# Substitutions in an antibody Fv against mannitol-specific enzyme IIA

The starting design was an antibody Fv modelled against a largely helical face of the mannitol-specific phosphotransferase enzyme IIA component from the Terrabacteria group. All structures and binding outcomes here were computed, not measured.

Target: MKKVLELENIKVNLNSVSKEEAIRFAGEHLLNLGYVQKEYIDSMLRRENNLTTYIGNHVAIPHGDTGSASLVKTTGIVFHHYKKGVDFGKEKAHFIIGIASKDNYHLEILANIAEIFSDADLVKSFLKKEVTVEKVFKLLQGE

Starting design: VH: QVQLQQSGDDLVKPGASVKLSCKASGYTFRTNSMDWIKQRPGQGLEWIGRIRSGSGITYYNEIFKGKATLTVDISSSTAYIQLSSLSSEDSAVYFCARSNNFKLALVYWGQGTSVTVSS VL: DIQMTQSPASLSASVGETVTITCRTSGDVDGIVAWYQQKQGKSPQLLVYNAYHLEDGVPSRFSGSGSVTQYTLKISSLQPEDFGNYYCQHSENFLLTFGGGTKVEIK

Computed backbone of the complex, before any changes:
């Protein structure tokens, strides 16, 4: 069983792409690491088109639409940092957190992530400094 | 390195209150939670509750509502538990512990504080 | 609310034996189970999280397994330093629950 998050789940300092390309890249990362079946990627795109997964403070959480749990092999996340952000409409997402979850997936994990990124001063301070995979991993682990 | 340093042992009278502390170092206090665990002599572990250090949001085991109050002081990276209306059943070792956001498990533990309620 | 029933309450075994400790849950916990060791007079230490994953520094003779409502901690080739108490734990809806504990004694 794969861990929910490891260093290989994190990519930093990416060049901007379209919203759709960014979501697809997150889904491909989940697929390549073995969290999802290929069809999960299209479900993530459908979910964003239905209602945006941008949650504020430069963070988006793309995930599959209703009924996509059968396309998830195991629960996990990928974390992508875009240097200049990805346009989600009126605001840009610098952090794109692709989520693969089963129906009873860990609500506590989601709450932990949301609490970290609800702190606007923390996010602003983090973006001012050099962003590395190790720094992101420590931030997400609470270190 | 992560350290959780708990306050010294207490001997207290029935009916009184006590406030125990847990000072954290070696990690980012305000983006984490702190859990408290009770262990009576010769008995198992009993989860009391959790406080999210940044937001102050608390979660309690139902049996400790009204008994325990969890607080934090972000500026000193310190978590507190206040135990009220003490009785002999409150005599125990109290641990603080930090969970990991993805393991959903208590990775770092304080050394424990022994509270003895004298009759 | 998920209840956890840990068994046995105590066991004795010789050095070199393999022992198992079982944690049974009242409902499906989706592998969200941790195991702790507590030596006398000490704080608990995490052994296994998410049913299967060893915490860093834990000897490979410890292993976790299980699914749905039954989870086990296995100690292969029991050593003298493995004496102590073992607890399972589940987290759900922001609440934690511990099993009742298992005392492991060396013959």
């Amino acid at each position: 069983m794969k861990k929910v998050l490891e260093l290989e789940n994190i990519k930093v300092n990416l060049n901007s792409v379209s919203k759709e390309e960014a979501i697809r890249f997150a889904g491909e990362h989940l697929l390549n690491l073995g969290y999802v079946q290929k069809e999960y990627i299209d479900s993530m795109l459908r979910r964003e088109n239905n209602l945006t997964t941008y949650i504020g403070n430069h963070v988006a959480i793309p995930h599959g639409d209703t009924g996509s749990a059968s396309l998830v092999k195991t629960t996990g996340i990928v974390f992508h940092h875009y240097k200049k952000g990805v346009d989600f409409g009126k605001e840009k997402a610098h952090f794109i957190i692709g989520i693969a979850s089963k129906d009873n997936y860990h609500l506590e994990i989601l709450a932990n992530i949301a609490e970290i990124f609800s702190d606007a001063d923390l996010v602003k301070s983090f973006l001012k400094k050099e962003v590395t995979v190790e720094k992101v991993f420590k931030l997400l682990q609470g270190e | 390195q992560v350290q959780l340093q708990q306050s010294g042992d207490d001997l207290v009278k029935p009916g009184a209150s006590v406030k125990l502390s847990c000072k954290a170092s070696g990690y980012t206090f305000r983006t984490n939670s702190m859990d408290w665990i009770k262990q009576r002599p010769g008995q198992g572990l009993e989860w009391i509750g959790r406080i999210r250090s940044g937001s102050g949001i608390t979660y309690y085991n139902e049996i400790f509502k009204g008994k325990a109050t969890l607080t934090v002081d972000i500026s000193s990276s310190t978590a507190y538990i206040q135990l009220s209306s003490l009785s002999s059943e409150d005599s125990a070792v109290y641990f603080c512990a930090r969970s990991n956001n993805f393991k959903l498990a208590l990775v770092y533990w304080g050394q424990g504080t022994s509270v003895t309620v004298s009759s | 609310d998920i209840q956890m029933t840990q068994s046995p309450a105590s066991l004795s075994a010789s050095v070199g034996e393999t022992v198992t400790i079982t944690c049974r849950t009242s409902g499906d916990v989706d592998g969200i189970v941790a195991w702790y060791q507590q030596k006398q007079g000490k704080s608990p230490q995490l052994l296994v999280y998410n049913a299967y994953h060893l915490e860093d520094g834990v000897p490979s003779r410890f292993s976790g397994s299980g699914s749905v409502t039954q989870y086990t901690l296995k100690i292969s080739s029991l050593q003298p330093e493995d004496f102590g108490n073992y607890y399972c734990q589940h987290s759900e809806n922001f609440l934690l629950t511990f099993g009742g504990g298992t005392k492991v004694e060396i013959k």

Binder residues carry H: (heavy chain) or L: (light chain), and target residues have no prefix. Numbering is sequential along each chain.

In CDR-H3, H:Phe102 sat among the target's Val4, Leu5, Ile77, Ile113 and Leu140. CDR-H2 and CDR-L3 lined the helix running through Glu108, Asn112 and Glu115. CDR-H1 reached the target's C-terminus, and CDR-L2 its N-terminus. Each design was compared with the template, meaning the best design so far.

## H:Thr31 to Ile

H:Thr31 to Ile, in CDR-H1, increased predicted affinity and gave a new template. Threonine had rested against Ile116, whereas isoleucine also reached Leu122 and Gly142. Exchanging a hydroxyl for a larger hydrocarbon group probably suited this nonpolar patch.

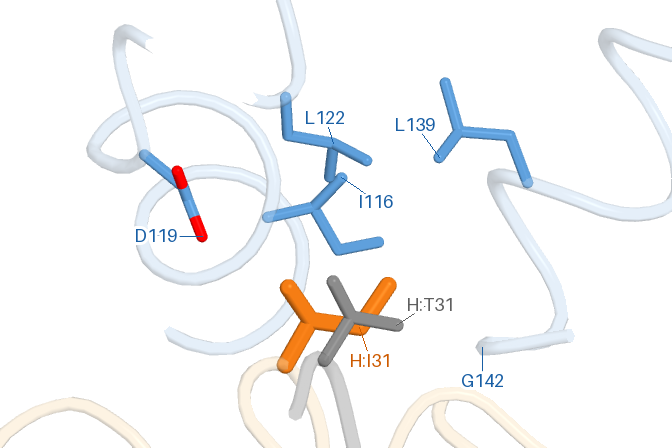
H:Thr31 (gray) to Ile (orange), with target Ile116, Leu122 and Gly142 in blue. Each close-up shows one of several predicted models, with close polar atoms joined by dashes; the description keeps to bonds found in a majority of the models.

## H:Tyr27 to Lys, H:Gly54 to Ala, H:Asn100 to Lys

Together, these substitutions left predicted binding about the same, and the template stayed. H:Lys100 traded a hydrogen bond to Gln141 for packing there and a salt bridge with Glu143. The other two positions hardly engaged the target before or after, while H:Ile31 slipped off Leu122. Gains and losses may have cancelled.

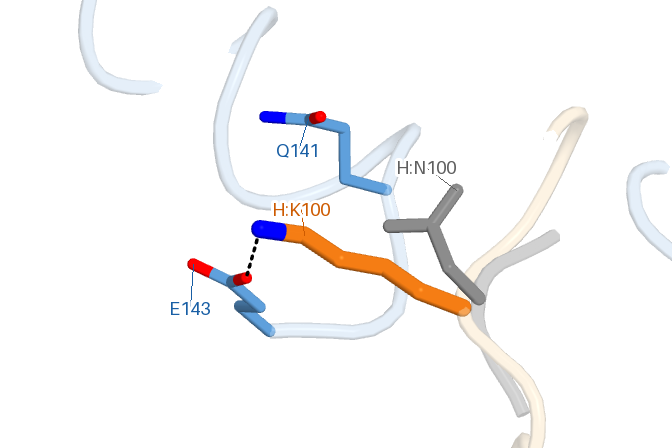
H:Asn100 to Lys, with target Gln141 and Glu143.

## H:Arg52 to Gly

H:Arg52 to Gly was computed to be strongly unfavorable and was discarded. This CDR-H2 arginine had lain across Ala111 and Glu115 and hydrogen-bonded to Asn112. Glycine only grazed Glu115. Removing the side chain probably cost an anchor on the helix and may have loosened the loop.

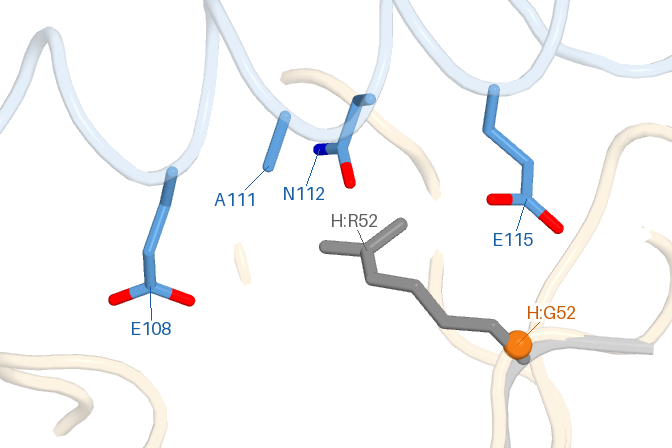
H:Arg52 to Gly, with target Ala111, Asn112 and Glu115.

## H:Arg30 to Pro, H:Ile31 to Leu, L:Phe94 to Tyr

Predicted binding was much weaker with this trio, and none was kept. Proline gave up the salt bridge from H:Arg30 to Asp119. Leucine retained isoleucine's partners, and tyrosine added a hydrogen bond to the Leu107 backbone. Elsewhere, H:Phe102 lost Ile109 and Ile113. The missing charge and proline's rigid backbone were plausible causes, but neither was isolated.

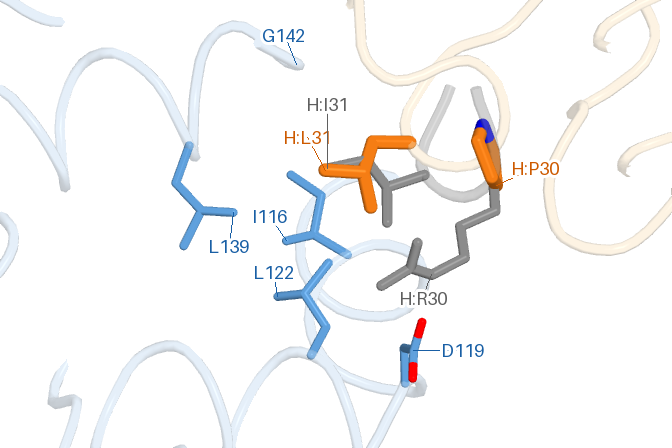
H:Arg30 to Pro and H:Ile31 to Leu, with target Ile116, Asp119 and Leu122.

## H:Thr28 to Leu, L:Val29 to Lys

This pair was computed to be favorable, and the design became the template. H:Leu28 kept a main-chain hydrogen bond with Gly142 and replaced threonine's bond to the Edge residue Glu143 with packing against both. In CDR-L1, lysine reached Asp103, where valine had made no lasting contact, and nearby binder residues engaged Asn104. Either substitution could have supplied the gain.

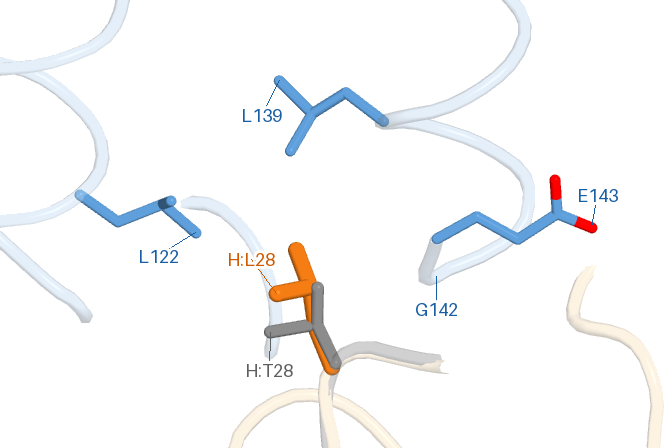
H:Thr28 to Leu, with target Gly142 and Glu143.

## H:Ile31 to Arg, H:Asn101 to Leu, L:Asn50 to Lys

Predicted affinity decreased sharply with these substitutions, so the template stood. H:Arg31 paired with Asp119 but left Gly142. H:Leu101 gained Ile116 but lost the hydrogen bond to the Leu140 backbone, and L:Lys50 gained Val4 but lost the bond to Tyr105. The salt bridge from H:Arg50 to Glu108 also disappeared. The new contacts apparently could not replace this polar network.

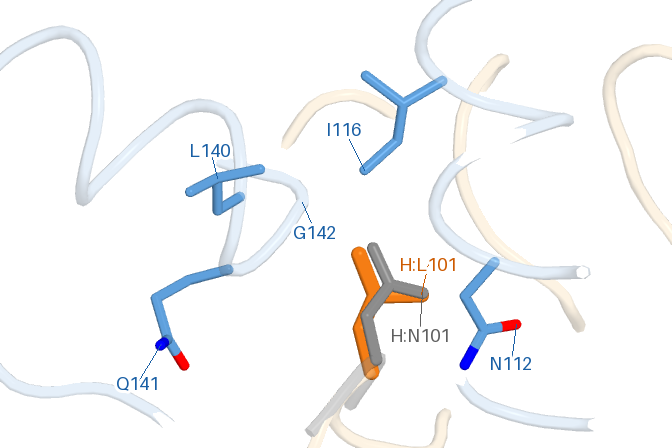
H:Asn101 to Leu, with target Asn112, Ile116 and Leu140.

## H:Ile31 to Met

H:Ile31 to Met weakened predicted binding and was dropped. Methionine still met Ile116 and Leu122, but touched Asp119 instead of Gly142. A long, flexible chain probably fitted less snugly than compact isoleucine, although both are hydrophobic.

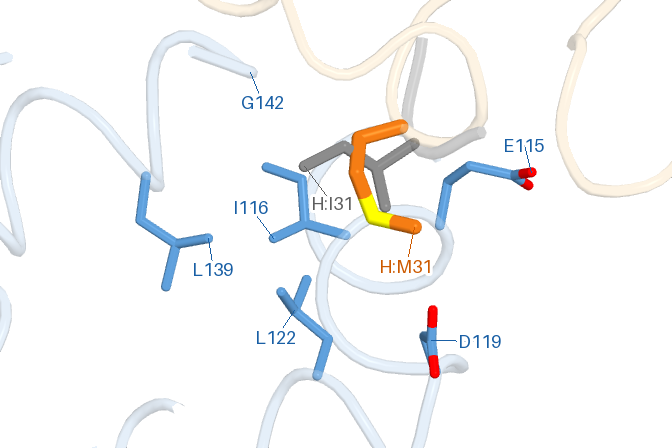
H:Ile31 to Met, with target Ile116, Asp119, Leu122 and Gly142.

## L:Ile32 to Phe, L:Asn50 to Trp

These aromatic substitutions were computed to be unfavorable together and were not retained. Isoleucine had touched Asn104, Tyr105 and Glu108, but phenylalanine kept only Tyr105. Tryptophan reached Val4, Thr75 and Ile109, abandoning asparagine's hydrogen bond and packing with Tyr105. The rings may have been too bulky to preserve the fit at this end of the helix.

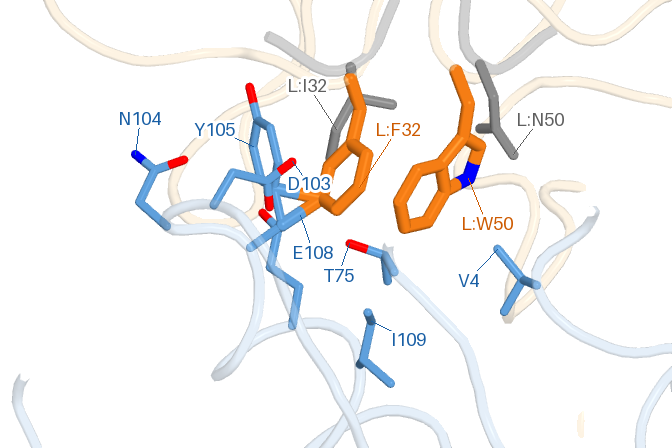
L:Ile32 to Phe and L:Asn50 to Trp, with target Val4, Asn104, Tyr105 and Glu108.

## H:Leu28 to Ile

H:Leu28 to Ile left predicted affinity essentially unchanged, and the template kept leucine. Isoleucine no longer packed against Gly142 but preserved the main-chain bond to it and the contact with Glu143, which H:Tyr27 now also touched. This position seemed to accept either isomer.

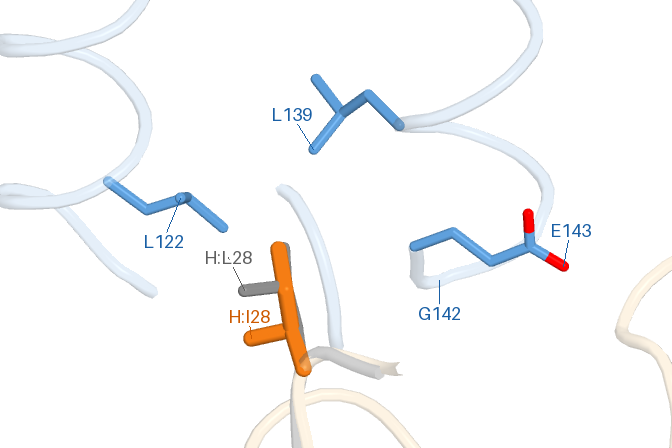
H:Leu28 to Ile, with target Gly142 and Glu143.

## H:Arg52 to Lys, L:Phe94 to Tyr

With this pair, predicted binding was weaker, and neither was adopted. Lysine kept the Asn112 hydrogen bond and formed a salt bridge with Glu115, but lacked arginine's packing. Tyrosine held Glu108 while losing Leu107 and Ala111. Backbone bonds from H:Gly54 and H:Ser55 to Glu115 also vanished. Conserving charge and aromaticity was apparently not enough to conserve the fit.

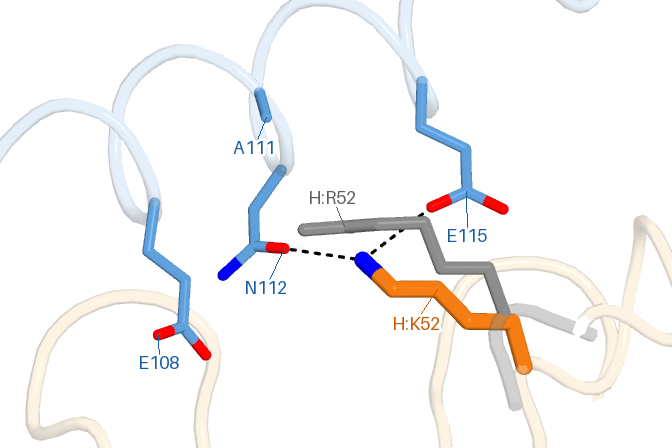
H:Arg52 to Lys, with target Ala111, Asn112 and Glu115.

## L:Asp30 to Trp

L:Asp30 to Trp was computed to be roughly neutral and was not carried forward. Tryptophan removed a negative charge near Asp103, added packing and a backbone hydrogen bond there, and kept the bond to Asn104. These contacts did not explain the absence of a gain.

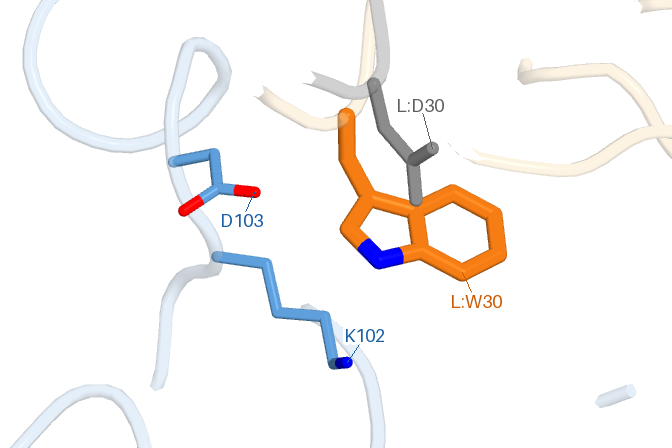
L:Asp30 to Trp, with target Lys102 and Asp103.

## H:Leu28 to Ile, L:Asp30 to Glu, L:Phe94 to Leu

Predicted affinity increased with these substitutions, and all three entered the template. Glutamate kept the backbone bond to Asn104 and lay against Lys102, no longer crowding the like-charged Asp103. L:Leu94 retained Leu107 and Glu108 but not Ala111. H:Ile28 made the same contacts as when it was neutral alone, so the gain probably involved the light chain, though neither substitution there was isolated.

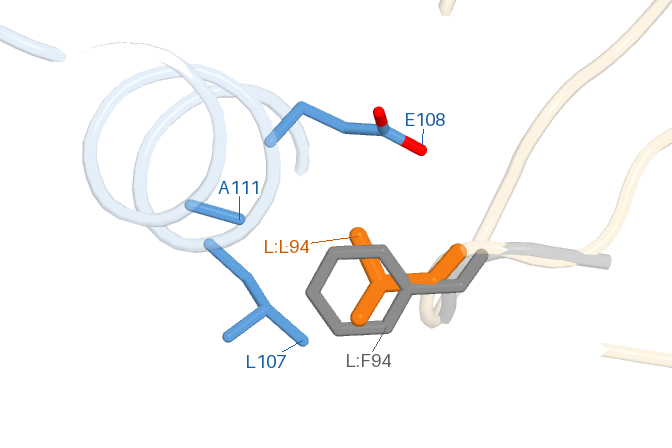
L:Phe94 to Leu, with target Leu107, Glu108 and Ala111.

## H:Gly54 to Arg, L:Gly31 to Tyr, L:Asn50 to Asp

This combination made little difference to predicted binding and was set aside. Arginine reached Ser118, but both it and H:Ser55 lacked the earlier hydrogen bonds to Glu115. Aspartate restored bonding and packing with Tyr105, which had faded in the template, while tyrosine merely brushed Asn104. These effects may have offset each other.

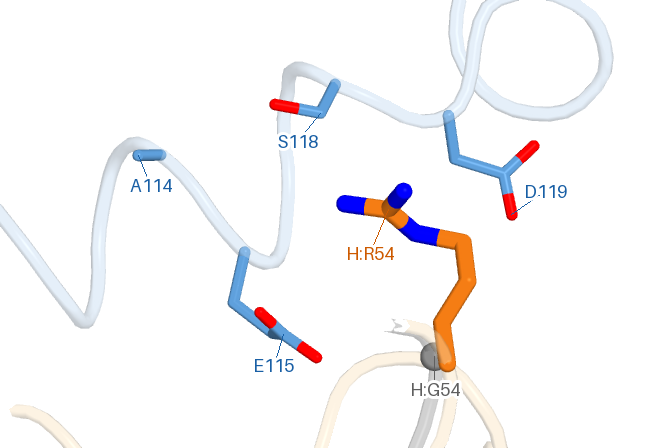
H:Gly54 to Arg, with target Glu115 and Ser118.

## H:Ile31 to Asn, H:Arg98 to Thr, H:Asn100 to Leu

These substitutions were computed to be highly unfavorable, leaving the template unchanged. Polar H:Asn31 only skimmed the patch that isoleucine had covered. In CDR-H3, positions 98 and 100 lost their hydrogen bonds to Gln141, and H:Asn101 lost its backbone bond to Asn112. Lost packing and lost polar contacts probably both contributed.

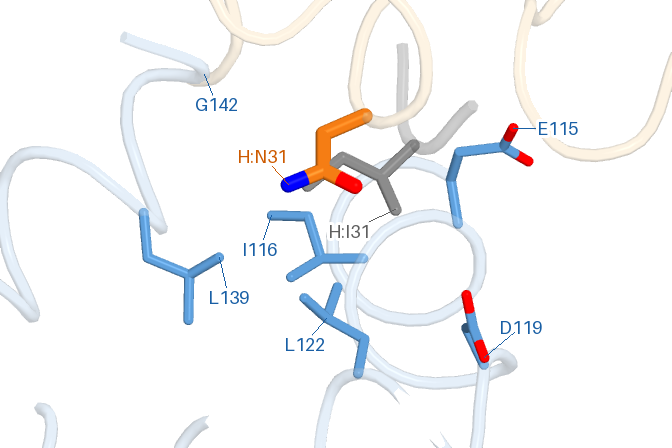
H:Ile31 to Asn, with target Ile116, Leu122 and Gly142.

## H:Ser55 to Lys

H:Ser55 to Lys left predicted affinity about level, and serine stayed. Lysine gave up the hydrogen bonds to Glu115 and scarcely reached Ser118. Those bonds may have contributed little, or new contacts between L:Glu30 and Asp103 may have compensated.

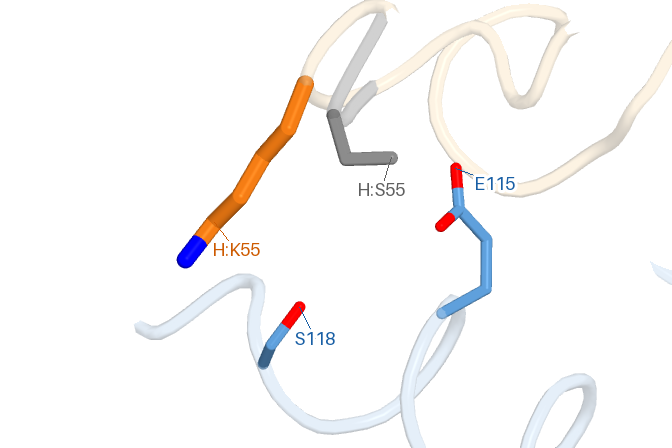
H:Ser55 to Lys, with target Glu115 and Ser118.

## The final design

The best design carried H:Thr28 to Ile, H:Thr31 to Ile, L:Val29 to Lys, L:Asp30 to Glu and L:Phe94 to Leu. Its predicted binding was much stronger than that of the starting design, and its interface was modelled with confidence.

Final design: VH: QVQLQQSGDDLVKPGASVKLSCKASGYIFRINSMDWIKQRPGQGLEWIGRIRSGSGITYYNEIFKGKATLTVDISSSTAYIQLSSLSSEDSAVYFCARSNNFKLALVYWGQGTSVTVSS VL: DIQMTQSPASLSASVGETVTITCRTSGDKEGIVAWYQQKQGKSPQLLVYNAYHLEDGVPSRFSGSGSVTQYTLKISSLQPEDFGNYYCQHSENLLLTFGGGTKVEIK

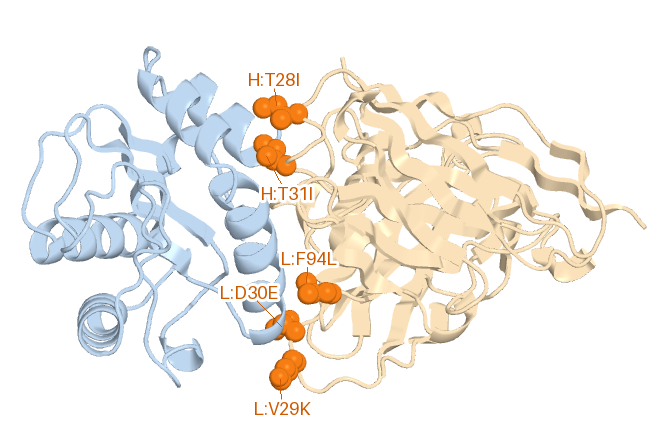
The final complex, with the target pale blue, the binder pale orange and side chains that differ from the start as orange spheres.

## What this target wanted from a binder

The predictions most directly favored isoleucine at H:31, against Ile116, Leu122 and Gly142, and arginine at H:52, across Ala111, Asn112 and Glu115. Combined substitutions gave less direct support to leucine or isoleucine at H:28, lysine at L:29, glutamate at L:30 and leucine at L:94. They also favored keeping H:Arg30 paired with Asp119, and H:Arg98, H:Asn100 and H:Asn101 hydrogen-bonded near the target's C-terminus. H:Phe102 in its hydrophobic cluster and H:Arg50 beside Glu108 were never varied.

The predictions disfavored glycine at H:52, methionine at H:31 and paired aromatics at L:32 and L:50, along with designs that put proline at H:30 or leucine in place of a CDR-H3 asparagine. Larger side chains at H:54 and H:55 brought no computed gain, nor did new salt bridges that came at the expense of existing packing.